User: What surface does this 73-residue minibinder cover on its target, a DUF4325 domain-containing protein from Bradyrhizobium?

Target: MTTVIDIGRDFSRTPGGRLISDGPFSGQLFRDRTLAPALKDAVARGEKVTVVLDGPRGYLSSFLEEAFGGLVRFRVFDQKQLSGALEIVARDPFYEPYKRLALRYISEAKPSAIAAG

Starting binder: SAEEMVDRELQRIIEKVREELPDVPKEEIEKHVAAYREKFIEFAEEAGDDPEKRKELALLIYLHKQIIILLLQ

Predicted structure:
């Protein structure tokens, strides 16, 4: 089965900045509380997670990089696993730029030597 | 008004992007900015007359300068 995460409905209509220490609804919080757990379950079952970007009033680039690039930087998943398990959806053209950046952050991310855990 | 607030912030974005990416034609920057305009006006109208929500949205709109810069590089 495909798990759907609708960020506006299931997380926040007002996503925040990069880290939990920066304020509410951060990219770190979304990754750690919602996105990574769902992806771990989906990979274990050979299933997919669909993330819907539509709904919120917008996203900061720091949110997108931490939530999506951080999956690779912290070695939660590699790009091949994410290609198979993660689908990012932007239905309204307003949200397409966020999808493009999220995918770019995933593709360009490098595992951090410090966060090798 | 909602439209006035949004247009003010979008002009600030255009000015900042032109400073940071002087080789990008102004028309290309304006095209990216114009794509956001209608939706930001909708969000500004949803915020109504609440000055705190209007201030938060204006900041969010202006911070999109970074997204536009990243996409144009």
């Amino acid at each position: 089965m495909t798990t759907v995460i609708d960020i506006g409905r299931d997380f926040s209509r007002t996503p925040g900045g990069r880290l939990i220490s920066d304020g509410p609804f951060s990219g770190q919080l979304f990754r750690d509380r919602t996105l990574a757990p769902a992806l771990k379950d989906a990979v274990a079952r050979g299933e997919k997670v669909t993330v819907v970007l539509d709904g919120p009033r917008g996203y900061l680039s720091s949110f997108l990089e931490e939530a999506f690039g951080g999956l690779v930087r912290f070695r939660v998943f590699d790009q091949k696993q994410l290609s198979g398990a993660l689908e990012i959806v932007a239905r309204d053209p307003f949200y397409e730029p966020y999808k493009r950046l999220a995918l770019r952050y995933i593709s360009e991310a490098k595992p951090s030597a410090i966060a090798a855990g | 008004s909602a439209e006035e607030m949004v247009d003010r912030e979008l002009q600030r974005i255009i000015e900042k992007v032109r400073e940071e990416l002087p080789d990008v034609p102004k028309e290309e920057i304006e095209k990216h900015v114009a794509a956001y305009r209608e939706k930001f006006i909708e969000f500004a109208e949803e915020a109504g007359d609440d000055p705190e929500k209007r201030k938060e949205l204006a900041l969010l709109i202006y911070l999109h300068k970074q997204i536009i810069i990243l996409l144009l590089q």

Advisor: Its second and third helices cover a largely hydrophobic helical patch formed by the target's F94, P97, Y98 and L101, along with a nearby loop carrying R57 and L60. All structures and binding outcomes here are computed, not measured. Each variant mutates the working design, the best binder so far.

User: Is F40->Y + L71->E expected to keep, gain or lose binding?

Advisor: It is likely to lose binding. Binder Y40 still rests against target F94. Binder E71 keeps target P97 and forms a salt bridge with R100, but loses leucine's contact with L101. That lost packing may matter, though neither mutation is isolated.

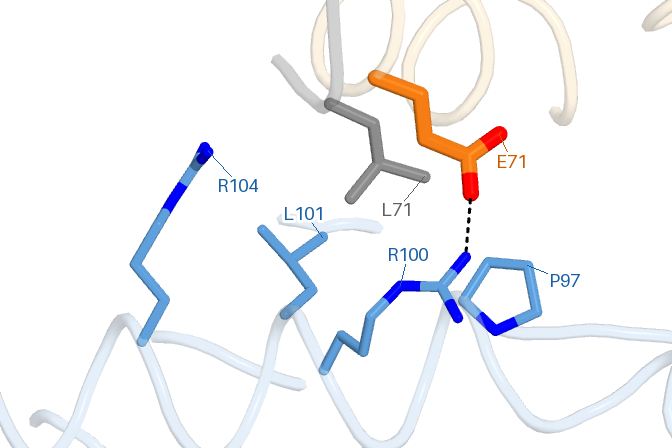
L71->E, with the old side chain gray, the new one orange, and target P97, R100, L101 and R104 blue. The close-ups each come from a single predicted structure, whose polar contacts are dashed; a bond that most other predictions lack is treated as absent in the text.

User: Tell me plainly whether L70->F helps or harms binding.

Advisor: It harms predicted binding badly. The leucine lies against target L101 and makes a backbone hydrogen bond to R104. The variant cannot be placed reliably, perhaps because the ring is too bulky.

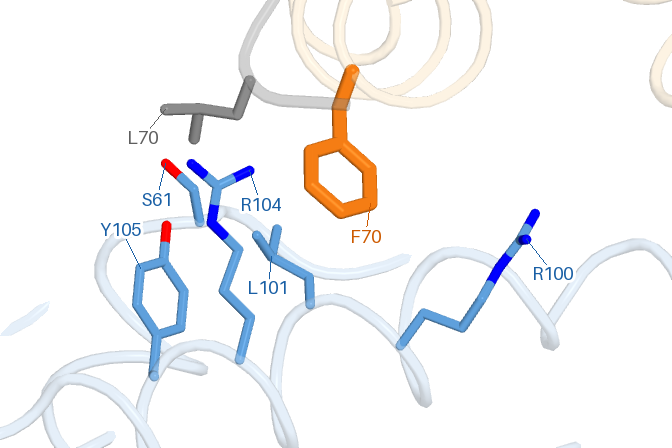
L70->F beside target L101, R104 and Y105.

User: If we make L57->I, do we lose affinity?

Advisor: Yes, predicted affinity falls. This third-helix leucine has no stable target contact, and isoleucine only grazes target R57, so the contacts do not explain the loss.

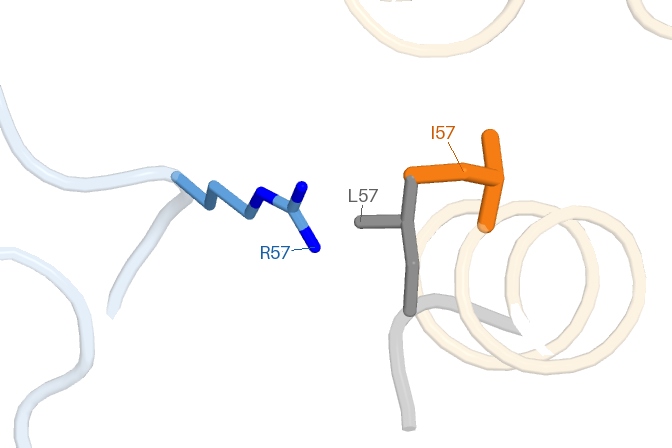
L57->I beside target R57.

User: Would Y36->H + E56->N hurt the binder's grip?

Advisor: Yes, it would weaken modelled binding. Histidine retains tyrosine's contacts with target F94 and P97, but neutral asparagine gives up the salt bridge to target R57. Either the smaller ring or the missing charge could be responsible.

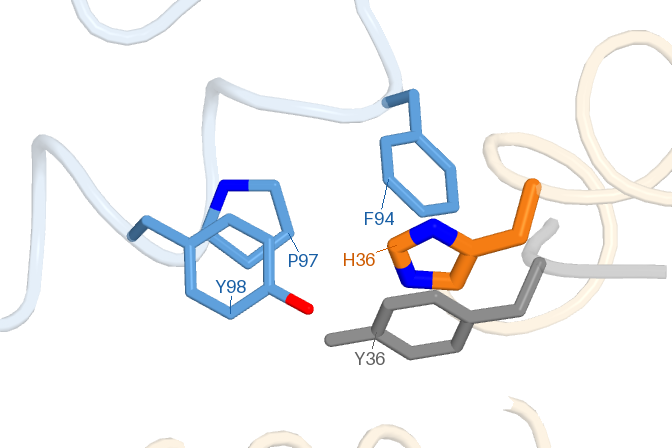
Y36->H beside target F94, P97 and Y98.

User: Describe the change in predicted affinity from L71->F.

Advisor: Predicted affinity falls sharply. Leucine fits among target P97, R100 and L101, whereas phenylalanine leaves the binder's placement uncertain. Being hydrophobic is apparently not enough here.

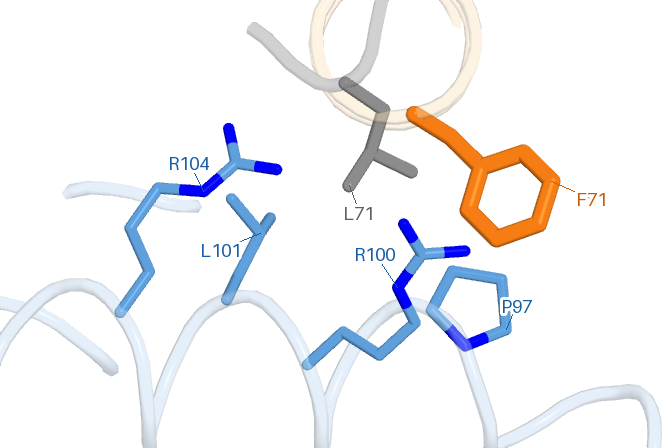
L71->F beside target P97, R100 and L101.

User: Should L63->F keep, gain or lose binding?

Advisor: It is predicted to gain binding, and becomes the working design. Both side chains reach from the third helix to the target's L60, and the broader ring may cover that hydrophobic loop residue more fully.

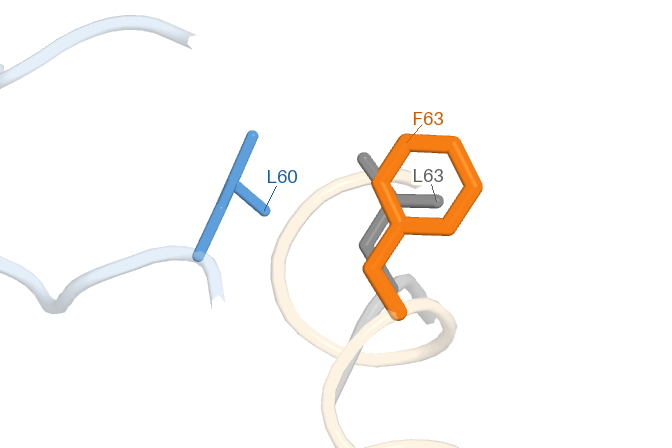
L63->F beside target L60.

User: Does E56->H help or harm?

Advisor: It does large harm to predicted binding. Glutamate pairs with target R57, and with histidine no dependable complex emerges. Both replacements at this position remove a negative charge, suggesting that the salt bridge matters.

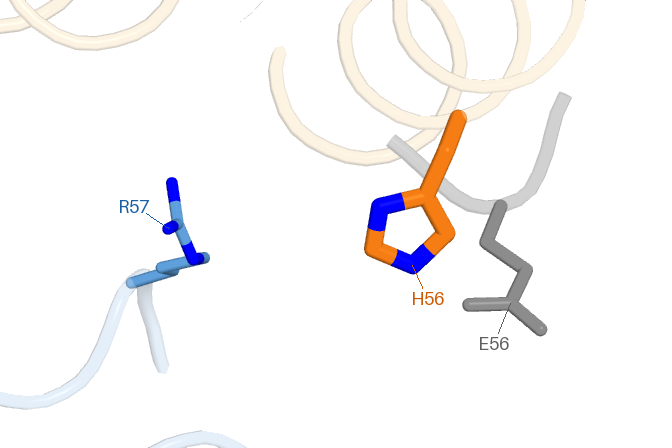
E56->H beside target R57.

User: Do we lose affinity with L71->T?

Advisor: Yes, computed affinity drops steeply. In the working design, leucine touches target P97 and R100, while the variant's binding arrangement is unresolved. Short, polar threonine may cover this patch poorly.

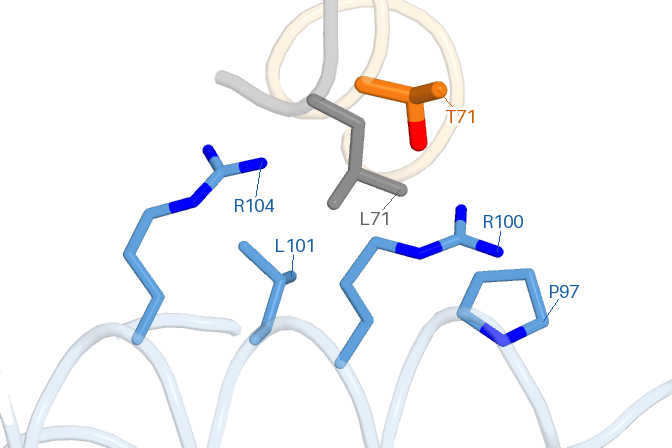
L71->T beside target P97, R100 and L101.

User: Would L59->W + H64->Q weaken the grip?

Advisor: No, it is expected to improve it, and both mutations join the working design. Binder position 59 makes no lasting target contact before or after. Glutamine, like histidine, lies against target Y98 and hydrogen-bonds to it, while binder Y36 loses target P97. These contacts neither explain the gain nor show which mutation supplies it.

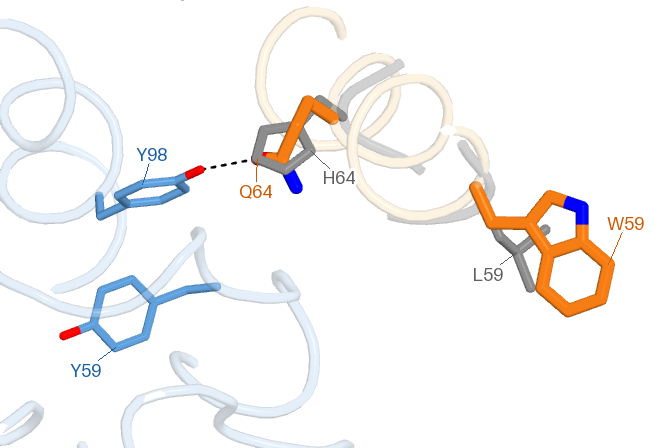
L59->W + H64->Q with target Y59 and Y98.

User: How does predicted affinity change with K39->R + F43->L?

Advisor: It falls a long way. Arginine keeps target F94 but trades lysine's salt bridge with D92 for contact with R57 and hydrogen bonds to Y95 and the P56 backbone. Leucine loses phenylalanine's contacts with target R57 and F94. Elsewhere, binder Y36 regains target P97, and binder E46 loses its salt bridge to target R13. The new contacts apparently cannot replace the old.

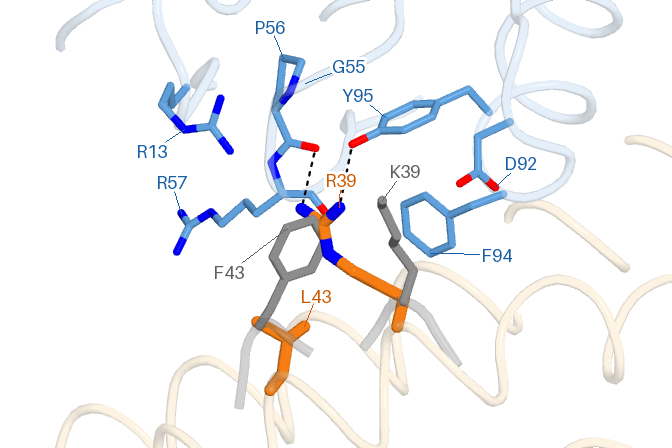
K39->R + F43->L with target P56, R57, D92, F94 and Y95.

User: Is Y36->D + L60->I likely to keep, gain or lose binding?

Advisor: A large loss is predicted. Binder positions 36 and 60 still touch target F94 and R57 respectively, but binder Q64 no longer packs against target Y98. Putting a short acid on a hydrophobic patch is a plausible cause, though isoleucine may contribute.

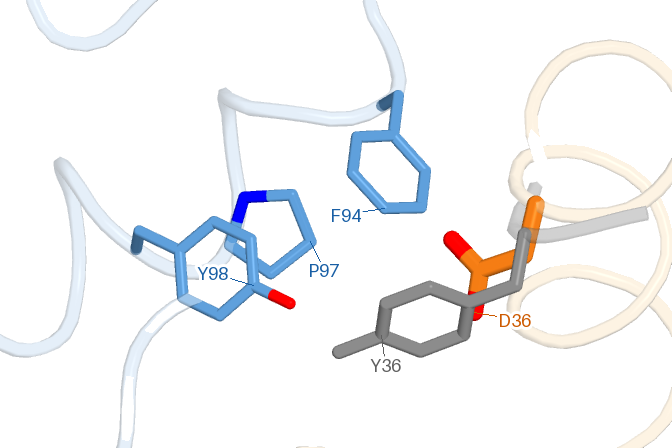
Y36->D beside target F94, P97 and Y98.

User: Tell me whether Y36->D + F43->Q helps or harms.

Advisor: It greatly harms modelled binding. Aspartate still meets target F94. Glutamine leaves F94 but stays against target R57 and hydrogen-bonds to its backbone. Binder L60 gains target G58, and binder E46 loses target R13. Two poor variants now share Y36->D, which casts suspicion on it.

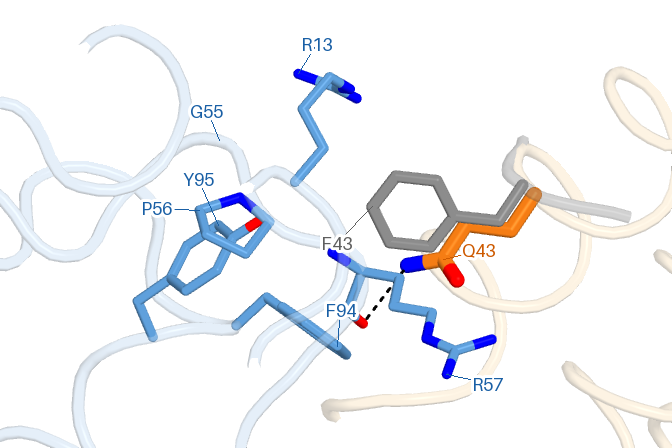
F43->Q with target R13, R57 and F94.

User: If we make I67->R, does affinity drop?

Advisor: Yes, predicted affinity drops heavily. Isoleucine nestles among target S61, Y98 and L101, and the variant has no trustworthy placement. A long, charged side chain probably suits this mostly hydrophobic spot poorly.

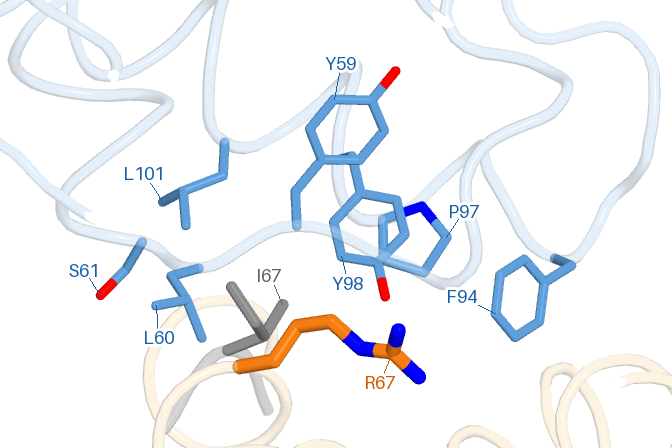
I67->R laid onto the working design's pose, with target S61, Y98 and L101.

User: Would A35->L + L71->F hurt the grip?

Advisor: Yes, computed binding is much weaker. Binder A35 only brushes target F94, and leucine merely skims P93 and F94. Phenylalanine keeps target P97 and R100 but loses L101, while binder Y36 regains target P97. Since L71->F does badly alone, it is the likelier cause.

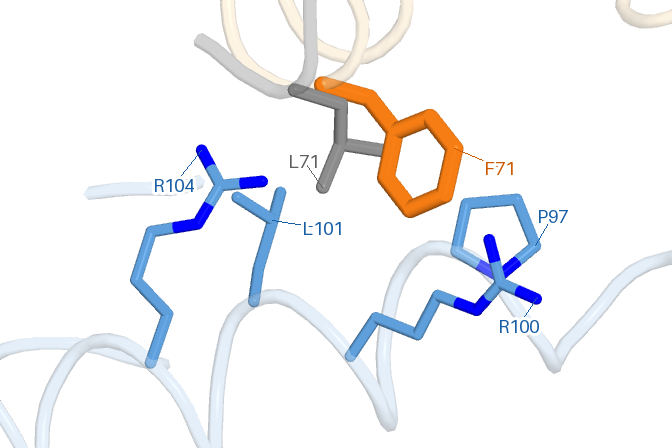
L71->F with target P97, R100, L101 and R104.

User: Describe the effect of F43->Q alone on predicted affinity.

Advisor: Predicted affinity rises, and this becomes the working design. Glutamine gives up target F94 but keeps R57 and hydrogen-bonds to its backbone, which phenylalanine's ring cannot do. Binder Q64 adds a hydrogen bond to the target's Y59 backbone, and binder K39 adds packing against target D92. These gains seem to outweigh the lost salt bridge between binder E46 and target R13. The result also further implicates Y36->D in the earlier pairing.

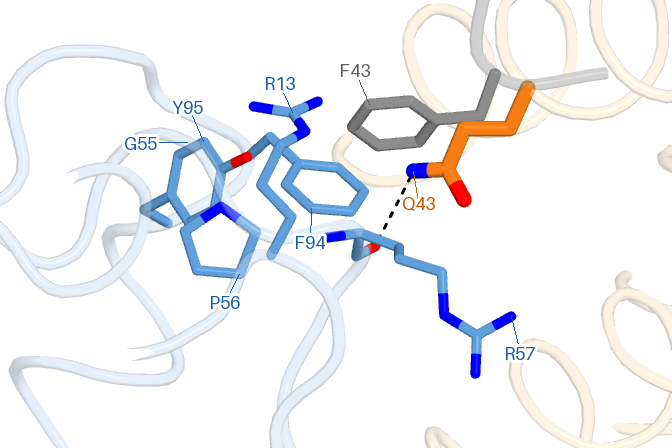
F43->Q with target R13, R57 and F94.

User: Is A35->Y expected to keep, gain or lose binding?

Advisor: It is expected to gain binding, and is carried forward. Where alanine hardly reaches target F94, tyrosine extends from the second helix over target P93, E96 and P97. Neighboring binder Y36 also picks up target P97 and Y98. Wider coverage of the target helix probably explains the gain.

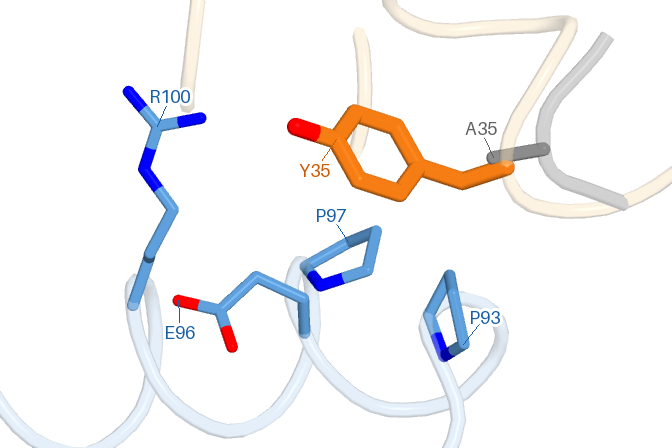
A35->Y beside target P93, E96 and P97.

User: Does F40->M + Q43->D help or harm?

Advisor: It harms predicted binding severely. It removes the ring against target F94 and the amide bonded to the target's R57 backbone, and no reliable bound structure results. Either loss could be responsible, and the working design stands.

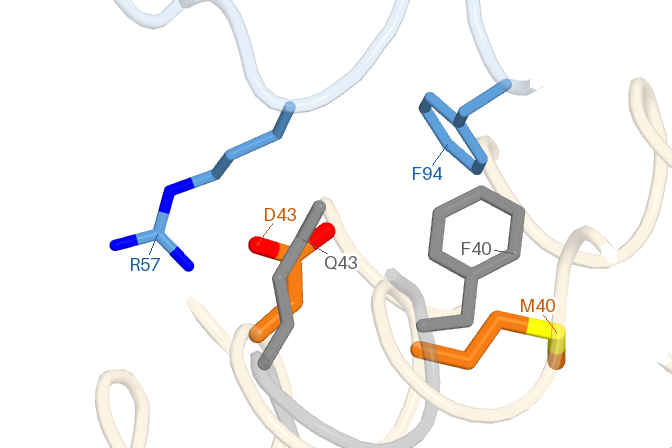
F40->M + Q43->D with target R57 and F94.

User: Which design is best overall?

Advisor: The one carrying A35->Y + F43->Q + L59->W + L63->F + H64->Q. Its predicted binding is far better than the starting binder's, and its interface is modelled with confidence.

Final binder: SAEEMVDRELQRIIEKVREELPDVPKEEIEKHVAYYREKFIEQAEEAGDDPEKRKELAWLIYFQKQIIILLLQ

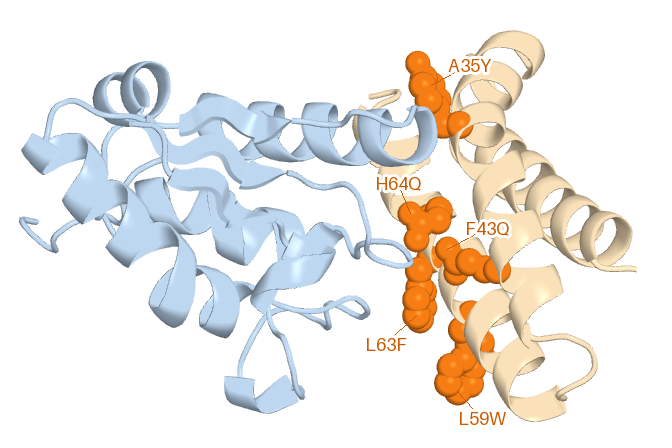
The final complex, with the target pale blue, the binder pale orange and the mutated side chains as orange spheres.

User: What does this target want from a binder?

Advisor: The predictions favor aromatic rings at binder positions 35, 36 and 40, covering the target helix from P93 to Y98, and another at 63 against target L60. They favor aliphatic side chains, the binder's I67, L70 and L71, around target L101.

Polar contacts complete the interface. Binder glutamines 43 and 64 hydrogen-bond to the target loop's backbone, with 64 also engaging target Y98. Lysine at binder position 39 pairs with target D92, and glutamate at 56 appears worth keeping near target R57.

The predictions argue against phenylalanine at binder positions 70 or 71, threonine at 71, arginine at 67, histidine at 56, isoleucine at 57 and, less directly, acids at 36 or 71. Extra bulk seems useful at 35 and 63, while the end of the third helix fares best with leucine.